Interviewer: What surface does this nanobody cover on its target, a dodecin domain-containing protein from the Terrabacteria group?

The target is: MPARRRPSAPGAVVRLLDAAGSSPEGWEAAVIDAVRSSRKDVRAPIGVEISRQWADLDAGRVAMYRVAVRIAYRQELKAPSRRSS

The starting nanobody is: QVQLVESGGGLVQAGGSLRLSCAASGSVTRVFGMGWYRQAPGKQRELVAAIINSGSTYYADSVKGRFTISRDNAKNTVYLQMNSLKPGDTAVYYCNLASFRGGQFLDYWGQGTQVTVSS

The two are predicted to dock like this:
Amino acid sequence: MPARRRPSAPGAVVRLLDAAGSSPEGWEAAVIDAVRSSRKDVRAPIGVEISRQWADLDAGRVAMYRVAVRIAYRQELKAPSRRSS
Amino acid sequence: QVQLVESGGGLVQAGGSLRLSCAASGSVTRVFGMGWYRQAPGKQRELVAAIINSGSTYYADSVKGRFTISRDNAKNTVYLQMNSLKPGDTAVYYCNLASFRGGQFLDYWGQGTQVTVSS
Repeated sequence: MPARRRPSAPGAVVRLLDAAGSSPEGWEAAVIDAVRSSRKDVRAPIGVEISRQWADLDAGRVAMYRVAVRIAYRQELKAPSRRSS
Repeated sequence: QVQLVESGGGLVQAGGSLRLSCAASGSVTRVFGMGWYRQAPGKQRELVAAIINSGSTYYADSVKGRFTISRDNAKNTVYLQMNSLKPGDTAVYYCNLASFRGGQFLDYWGQGTQVTVSS
């Protein structure tokens, strides 16, 4: 039987951000390019899913590696603030 | 729709300089790269220079040290400074913009600008 999940810490959700990147150096470099270009929107990414890959060829060589990614990050939910009257 | 408007091409003597410009307009979103390609008669189109999200640049070996790509961070405009031009640089130069929309990679190309280097 699978183990029962423990109660979680204060509310947090996993959010996804779409990004794209490229590099002539390889697939990993293209992923890094996509992730780093999103630093303003995502401070602490916890994972990356590659949704699409494409390599442009020129004379039988790869000219550019392209990726589309979904970047997973955790965003804490803030408790509602008390309103003053 | 994205439109690319190129300028700066022309006829120049060997050893001279040209500066190409390419401005993107229209629905310019989700851009992840821009660059310059060229095609000489009877040859395949080749990458000349590219600039990626990070601002890192890449050059073909045949132009390293002579050409410089740069981008205006405030807008989707790319430049190619071409120094010490040689007759072998004669080609139609194409601006490229790479975007990702609707689950697809989309490439936009300018109409091309002729660069002719006379000896």

Designer: It covers a face of strands and a neighboring helix. The target's strands offer small A20, S22 and A68, aromatic W54, and charged R52, D56 and R66, while its helix carries D33, R36 and S37. Numbering is sequential along each chain, not an antibody scheme. Every structure and binding effect here is computed, not measured.

Interviewer: What do F32V and G33S in CDR1 do, together with D107N in CDR3?

Designer: They are predicted to be beneficial, and this design becomes the parent, the base for further swaps. The smaller valine keeps the target's A20 and R66 but releases G21 and S22. Position 107 trades a salt bridge with target R66 for a hydrogen bond to D56, while the new serine bonds to R66. The binder's framework joins in too, Q44 against target A59 and R45 pairing with D58. No one swap can claim the gain.

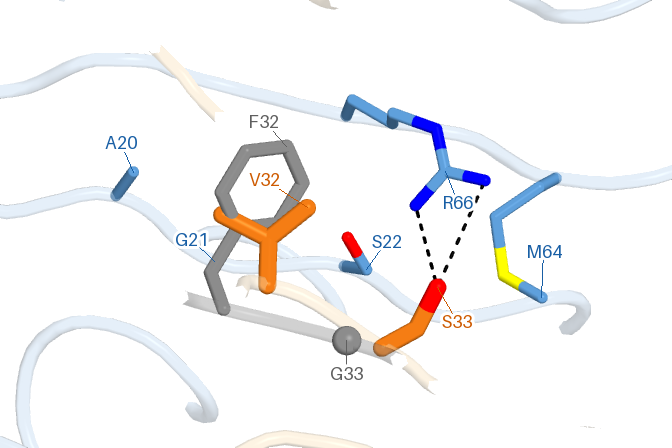
F32V and G33S near target A20, S22 and R66, with old side chains gray, new ones orange and target residues blue. Each close-up shows one of several predicted models, with close polar atoms joined by dashes; the discussion ignores those that don't recur across predictions.

Interviewer: What about F100N, Q104I and F105Y, all in CDR3?

Designer: The prediction is strongly deleterious, with no reliable pose. In the parent, F100 rests on the target's A20 and A68, F105 spans R52, W54 and R66 through A68, and Q104 only grazes R52. Adding polar groups at both phenylalanine sites may spoil that packing.

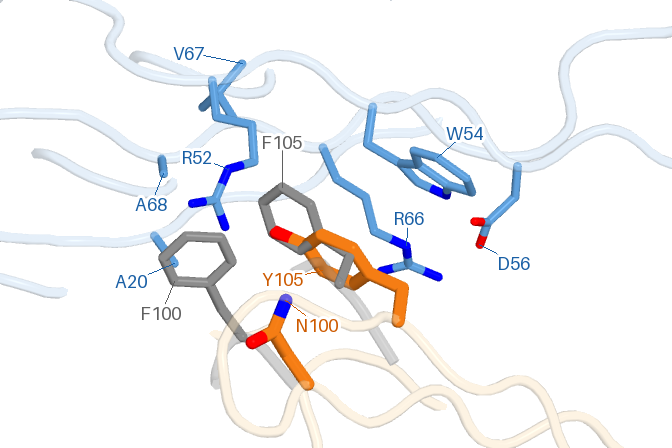
F105Y and F100N near target A20, W54 and A68.

Interviewer: And Q104G, F105D and N107H in the same loop?

Designer: These too are predicted to be strongly deleterious. The aspartate only brushes the target's W54, the histidine loses the bond to D56, and the glycine remains marginal. The pose shifts and both framework contacts go. A charged carboxylate is probably a poor substitute for the ring.

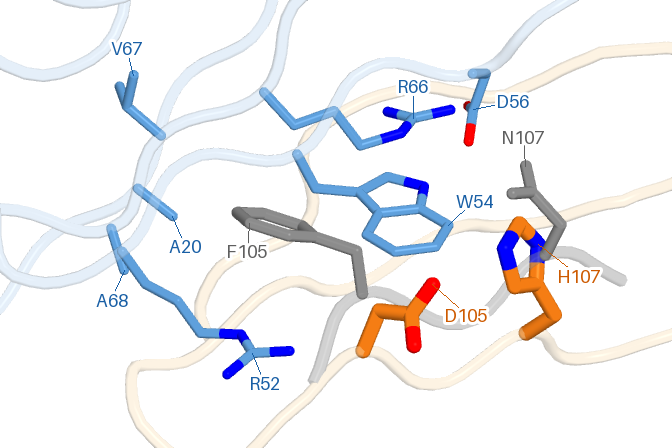
F105D and N107H near target W54, D56 and R66.

Interviewer: How does S54G in CDR2 fare with F100H and N107I?

Designer: It comes out as strongly deleterious in the prediction, which finds no dependable pose. Glycine lacks the hydroxyl that bonds to target D33, isoleucine's side chain cannot bond to D56, and histidine brings polarity to the target's alanines. Any of these could contribute.

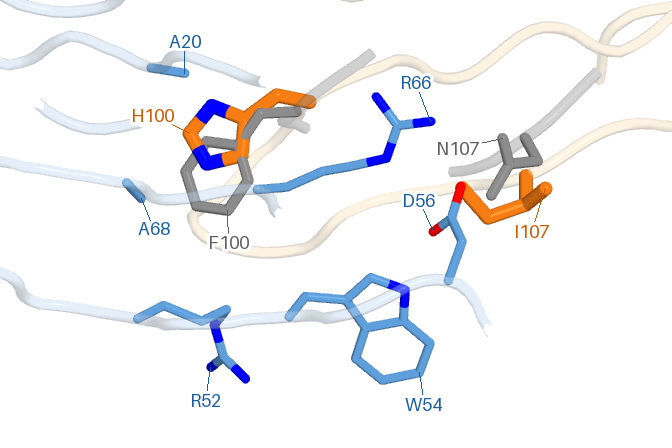
F100H and N107I near target A20, D56 and A68.

Interviewer: Suppose each loop changes, with V32I, Y58E and F105R?

Designer: That is predicted to be strongly deleterious, leaving the placement uncertain. The parent's Y58, in CDR2, lies against the target's P24 and E25. Glutamate there could repel E25, just as arginine at 105 could repel target R52 and R66. The extra carbon at 32 can't be judged separately.

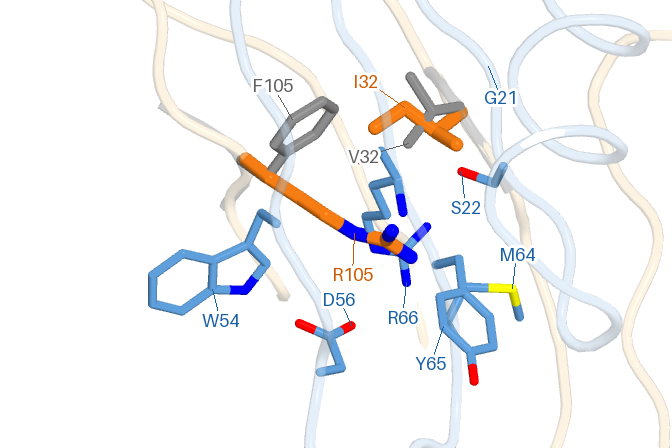
F105R and V32I, laid onto the parent's pose, near target S22, W54 and R66.

Interviewer: What happens with I52T and N53L in CDR2?

Designer: The pair is predicted to be neutral, so the parent stays. Threonine keeps the packing on target S22 and D33 and adds a hydrogen bond to D33, while leucine touches S37 as asparagine does. The binder's S54 loses its backbone bonds to the helix, perhaps cancelling the gain.

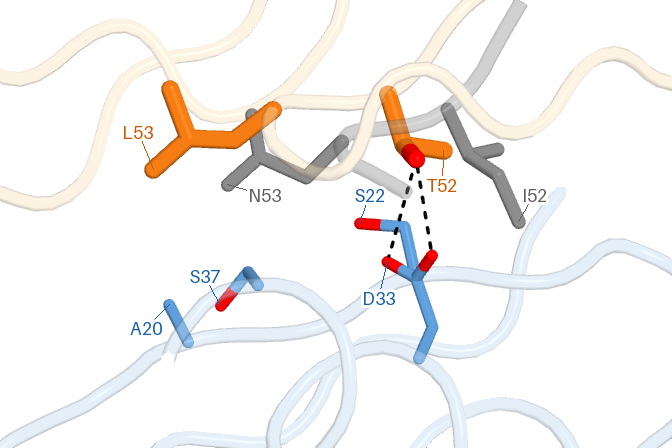
I52T and N53L near target S22, D33 and S37.

Interviewer: And V32S with I52M?

Designer: The predicted effect is deleterious. Serine replaces valine's packing with hydrogen bonds to target S22 and R66, and methionine reaches out to P24. However, the binder's S54 lets go of target S37, and Y58 of E25. The new bonds may not repay the lost packing.

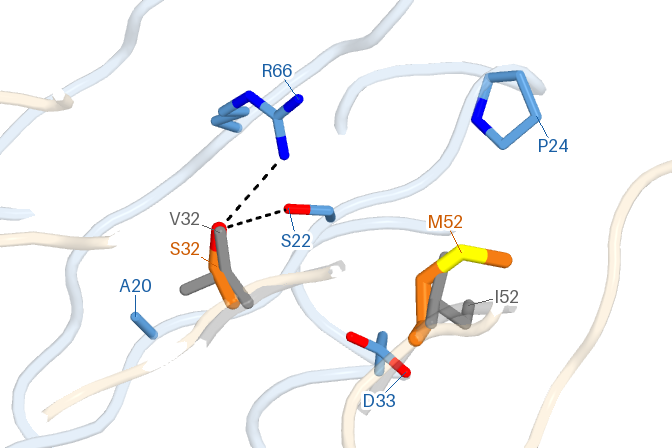
V32S and I52M near target S22, P24 and R66.

Interviewer: What of S54W, Y58N and N107Q?

Designer: They are predicted to be strongly deleterious, and no convincing pose emerges. The parent's small S54 nestles against the target's D33, R36 and S37, where tryptophan may be too bulky. The design also removes the ring over target P24 and lengthens the amide facing D56.

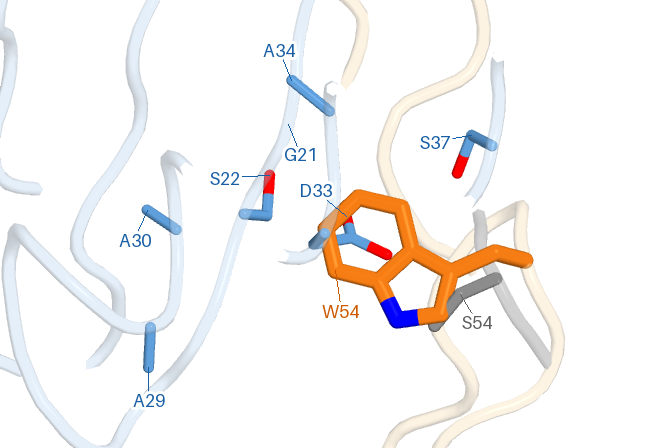
S54W, laid onto the parent's pose, near target A30, D33 and S37.

Interviewer: How about I52L with F105G?

Designer: Neutral is the prediction, and the parent is kept. Glycine gives up nearly all the ring's contacts, only skimming target W54. Leucine, though, extends its packing to the target's S23, P24 and M64, and the binder's N53 gains bonds to A20 and D33. These gains may compensate, so the ring is not indispensable.

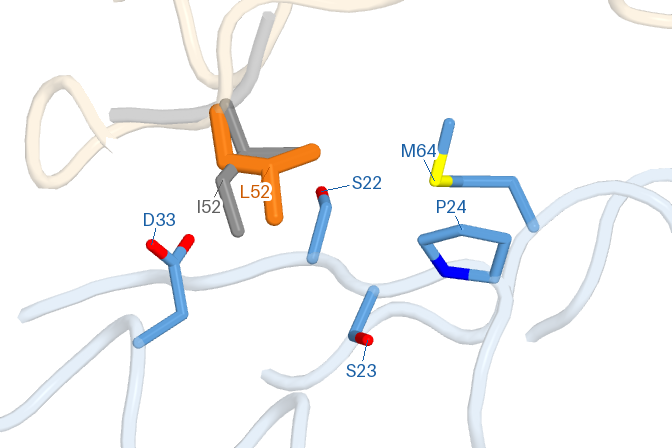
I52L near target S22, P24, D33 and M64.

Interviewer: What do I52V and F100L do?

Designer: Together they are predicted to be beneficial, giving a new parent. Valine holds the same target residues, S22 and D33, while leucine touches A20 and A68 more lightly than phenylalanine. Backbone-mediated hydrogen bonds appear from the binder's V32 to target S22, and from its N53 to A20 and D33, though S54 loses one to S37. Smaller side chains may let the loops settle closer.

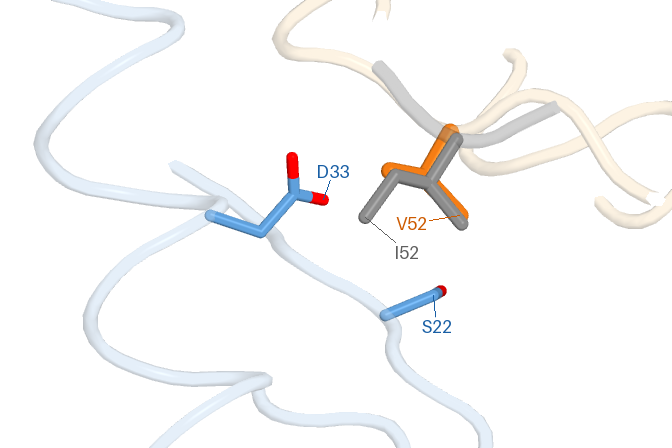
I52V near target S22 and D33.

Interviewer: From there, what about S54Y and F105R?

Designer: The design is predicted to be strongly deleterious and has no trustworthy pose. Tyrosine replaces the short side chain bonded to target D33, and arginine again faces the target's R52 and R66. Crowding and repulsion are both plausible.

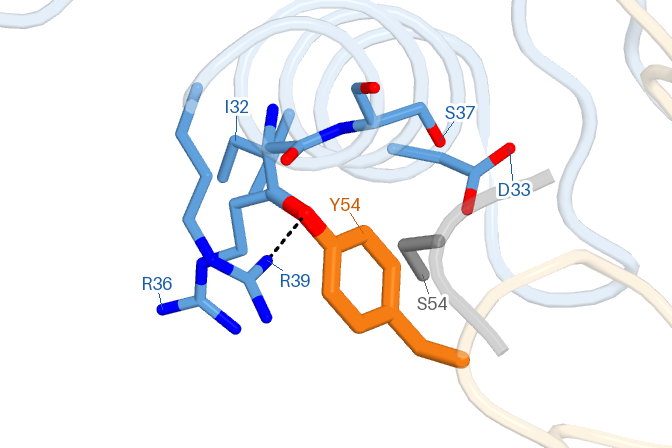
S54Y near target D33, R36 and S37.

Interviewer: And two histidines, V52H and N107H?

Designer: A strongly deleterious effect is predicted, with the pose unresolved. A rigid ring may fit poorly where valine meets target S22 and D33, although flexible side chains fit there. The other histidine replaces the amide bonded to target D56.

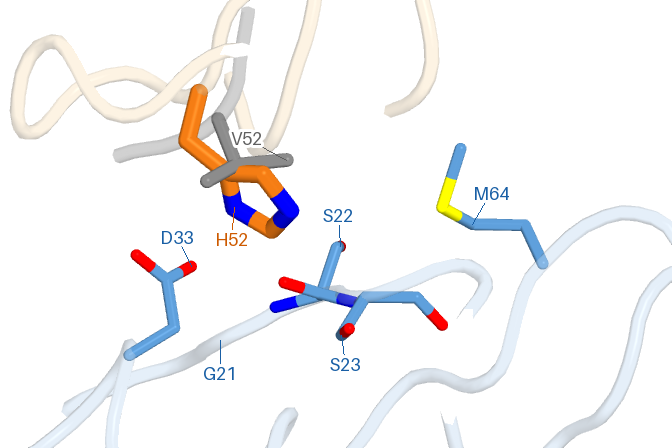
V52H, laid onto the parent's pose, near target S22, D33 and M64.

Interviewer: What follows from S33E with Y58V?

Designer: These swaps are predicted to be strongly deleterious, again without a reliable pose. Glutamate might seem a natural partner for target R66, but it is much longer than the serine bonded there, and the target's acidic D56 is nearby. Valine also offers less surface to target P24 and E25 than tyrosine.

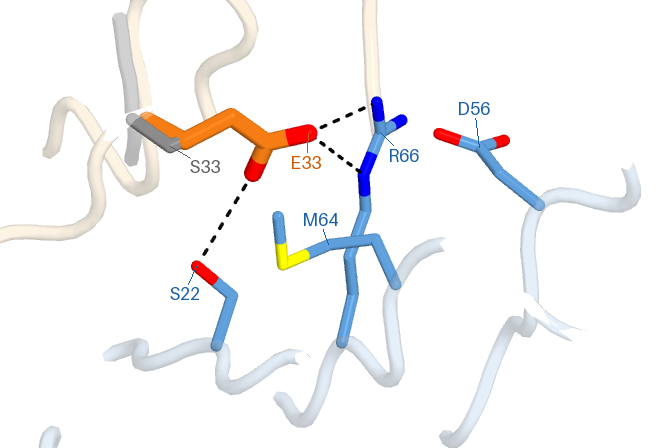
S33E near target D56, M64 and R66.

Interviewer: What about S54Y with the CDR3 swaps G103D and F105I?

Designer: The prediction makes them strongly deleterious, and the placement is unclear. The parent's G103 bonds to target R52 through its backbone, whose shape any side chain might constrain. Branched isoleucine replaces the flat ring on target W54, and the serine's bond to D33 goes too.

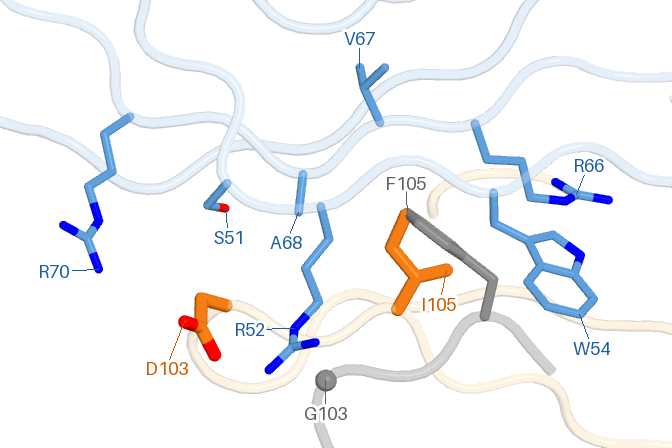
F105I and G103D near target R52, W54 and R66.

Interviewer: And S54Y with N96D, at the base of CDR3?

Designer: It is also predicted to be strongly deleterious, though a pose survives. Tyrosine keeps the backbone bond to target D33 and the packing on R36, but loses the side-chain bond. The aspartate makes no steady contact where asparagine grazes target R66, and both framework contacts disappear. Tyrosine can evidently fit, perhaps at the cost of contacts elsewhere.

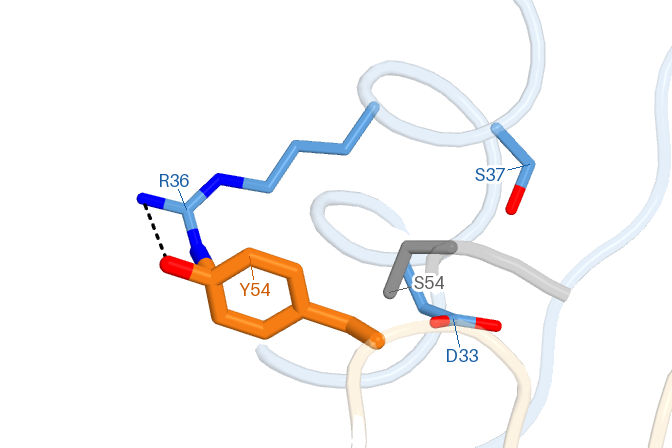
S54Y near target D33, R36 and S37.

Interviewer: How do N53A and S56K in CDR2 fare?

Designer: They are predicted to be beneficial, and the design becomes the parent. Alanine drops the bond to target A20 but keeps its backbone bond to D33. Lysine just grazes the target's acidic E25, whereas serine grazes R36. The binder's R30 and V32 gain packing on target A20, and Y58 bonds to S23. The benefit may be indirect, since neither new side chain makes much contact.

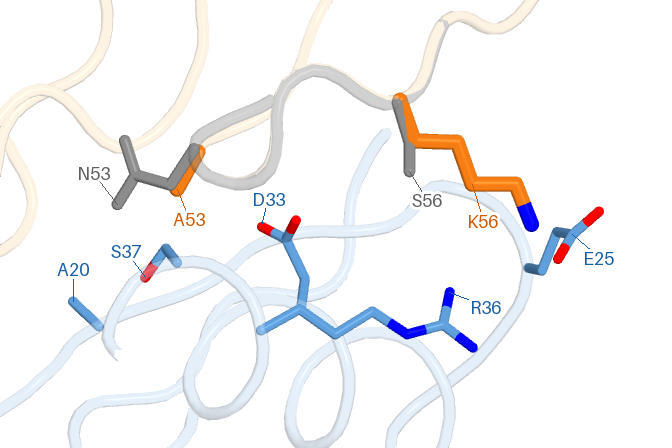
N53A and S56K near target A20, E25, D33 and R36.

Interviewer: What about Y58L with G103D?

Designer: That pair is predicted to be deleterious. Leucine keeps target P24 but loses E25 and the hydrogen bond to S23. Aspartate trades glycine's backbone bond for a salt bridge with target R52, and the binder's F105 loses its contact with that arginine. The salt bridge apparently doesn't cover the losses.

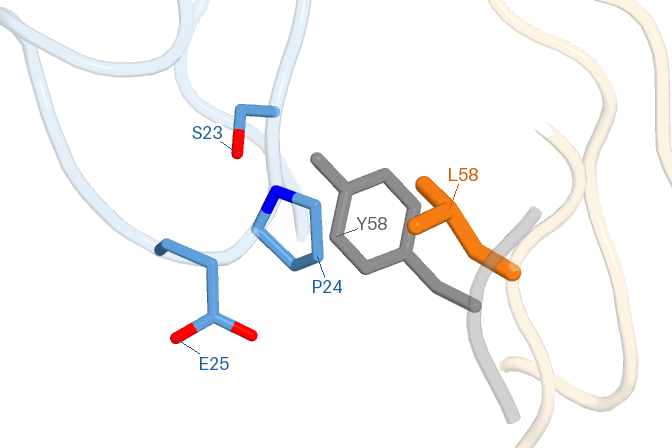
Y58L near target S23, P24 and E25.

Interviewer: And Y58L with F105M?

Designer: The outcome is predicted to be strongly deleterious, with no settled pose. Both aromatic rings go, one from target P24 and one from the patch around W54. Leucine at 58 keeps a pose alongside G103D, which points to the methionine or to the double loss.

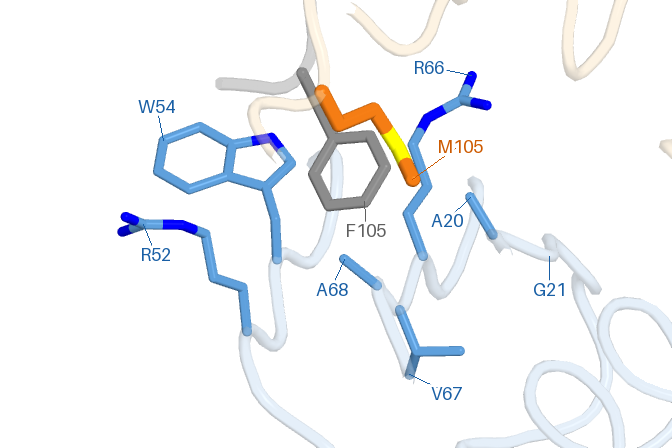
F105M near target R52, W54, R66 and A68.

Interviewer: Which design is best overall?

Designer: The one carrying F32V, G33S, I52V, N53A, S56K, F100L and D107N. It is predicted to be strongly beneficial relative to the start, with a confidently modelled interface.

Its sequence is: QVQLVESGGGLVQAGGSLRLSCAASGSVTRVVSMGWYRQAPGKQRELVAAIVASGKTYYADSVKGRFTISRDNAKNTVYLQMNSLKPGDTAVYYCNLASLRGGQFLNYWGQGTQVTVSS

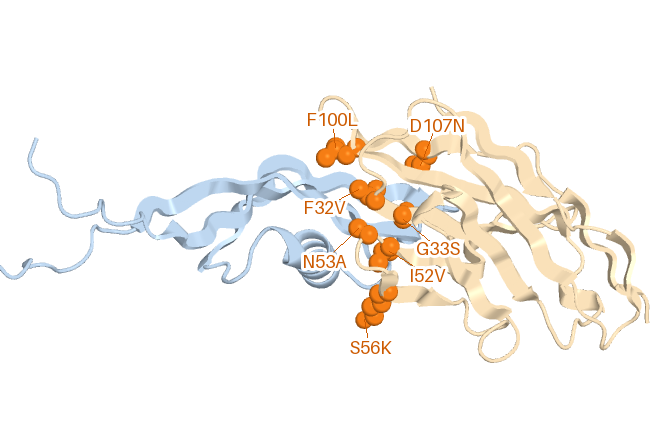
The whole final complex, with the target pale blue, the binder pale orange and side chains that differ from the start as orange spheres.

Interviewer: So what does this target want from a binder?

Designer: The predictions favor compact side chains in CDR1 and CDR2: valine at 32 against target A20 and R66, serine at 33 bonding to R66, and valine, alanine and serine at 52 to 54 around target D33. Tyrosine at 58 suits the target's S23, P24 and E25.

In CDR3, they favor a nonpolar residue at 100 beside target A20, glycine at 103 bonding to R52, phenylalanine at 105 over W54 and its neighbors, and asparagine at 107 bonding to D56. At the edges, the binder's R30 meets target D18, and framework Q44 and R45 meet A59 and D58.

They disfavor designs with large rings at 54, charges at 105, polar residues at 100, or replacements for Y58 or N107. Every swap comes in company, so these preferences are inferences. A new salt bridge or hydrogen bond is not enough by itself, and the surrounding contacts appear to matter as much.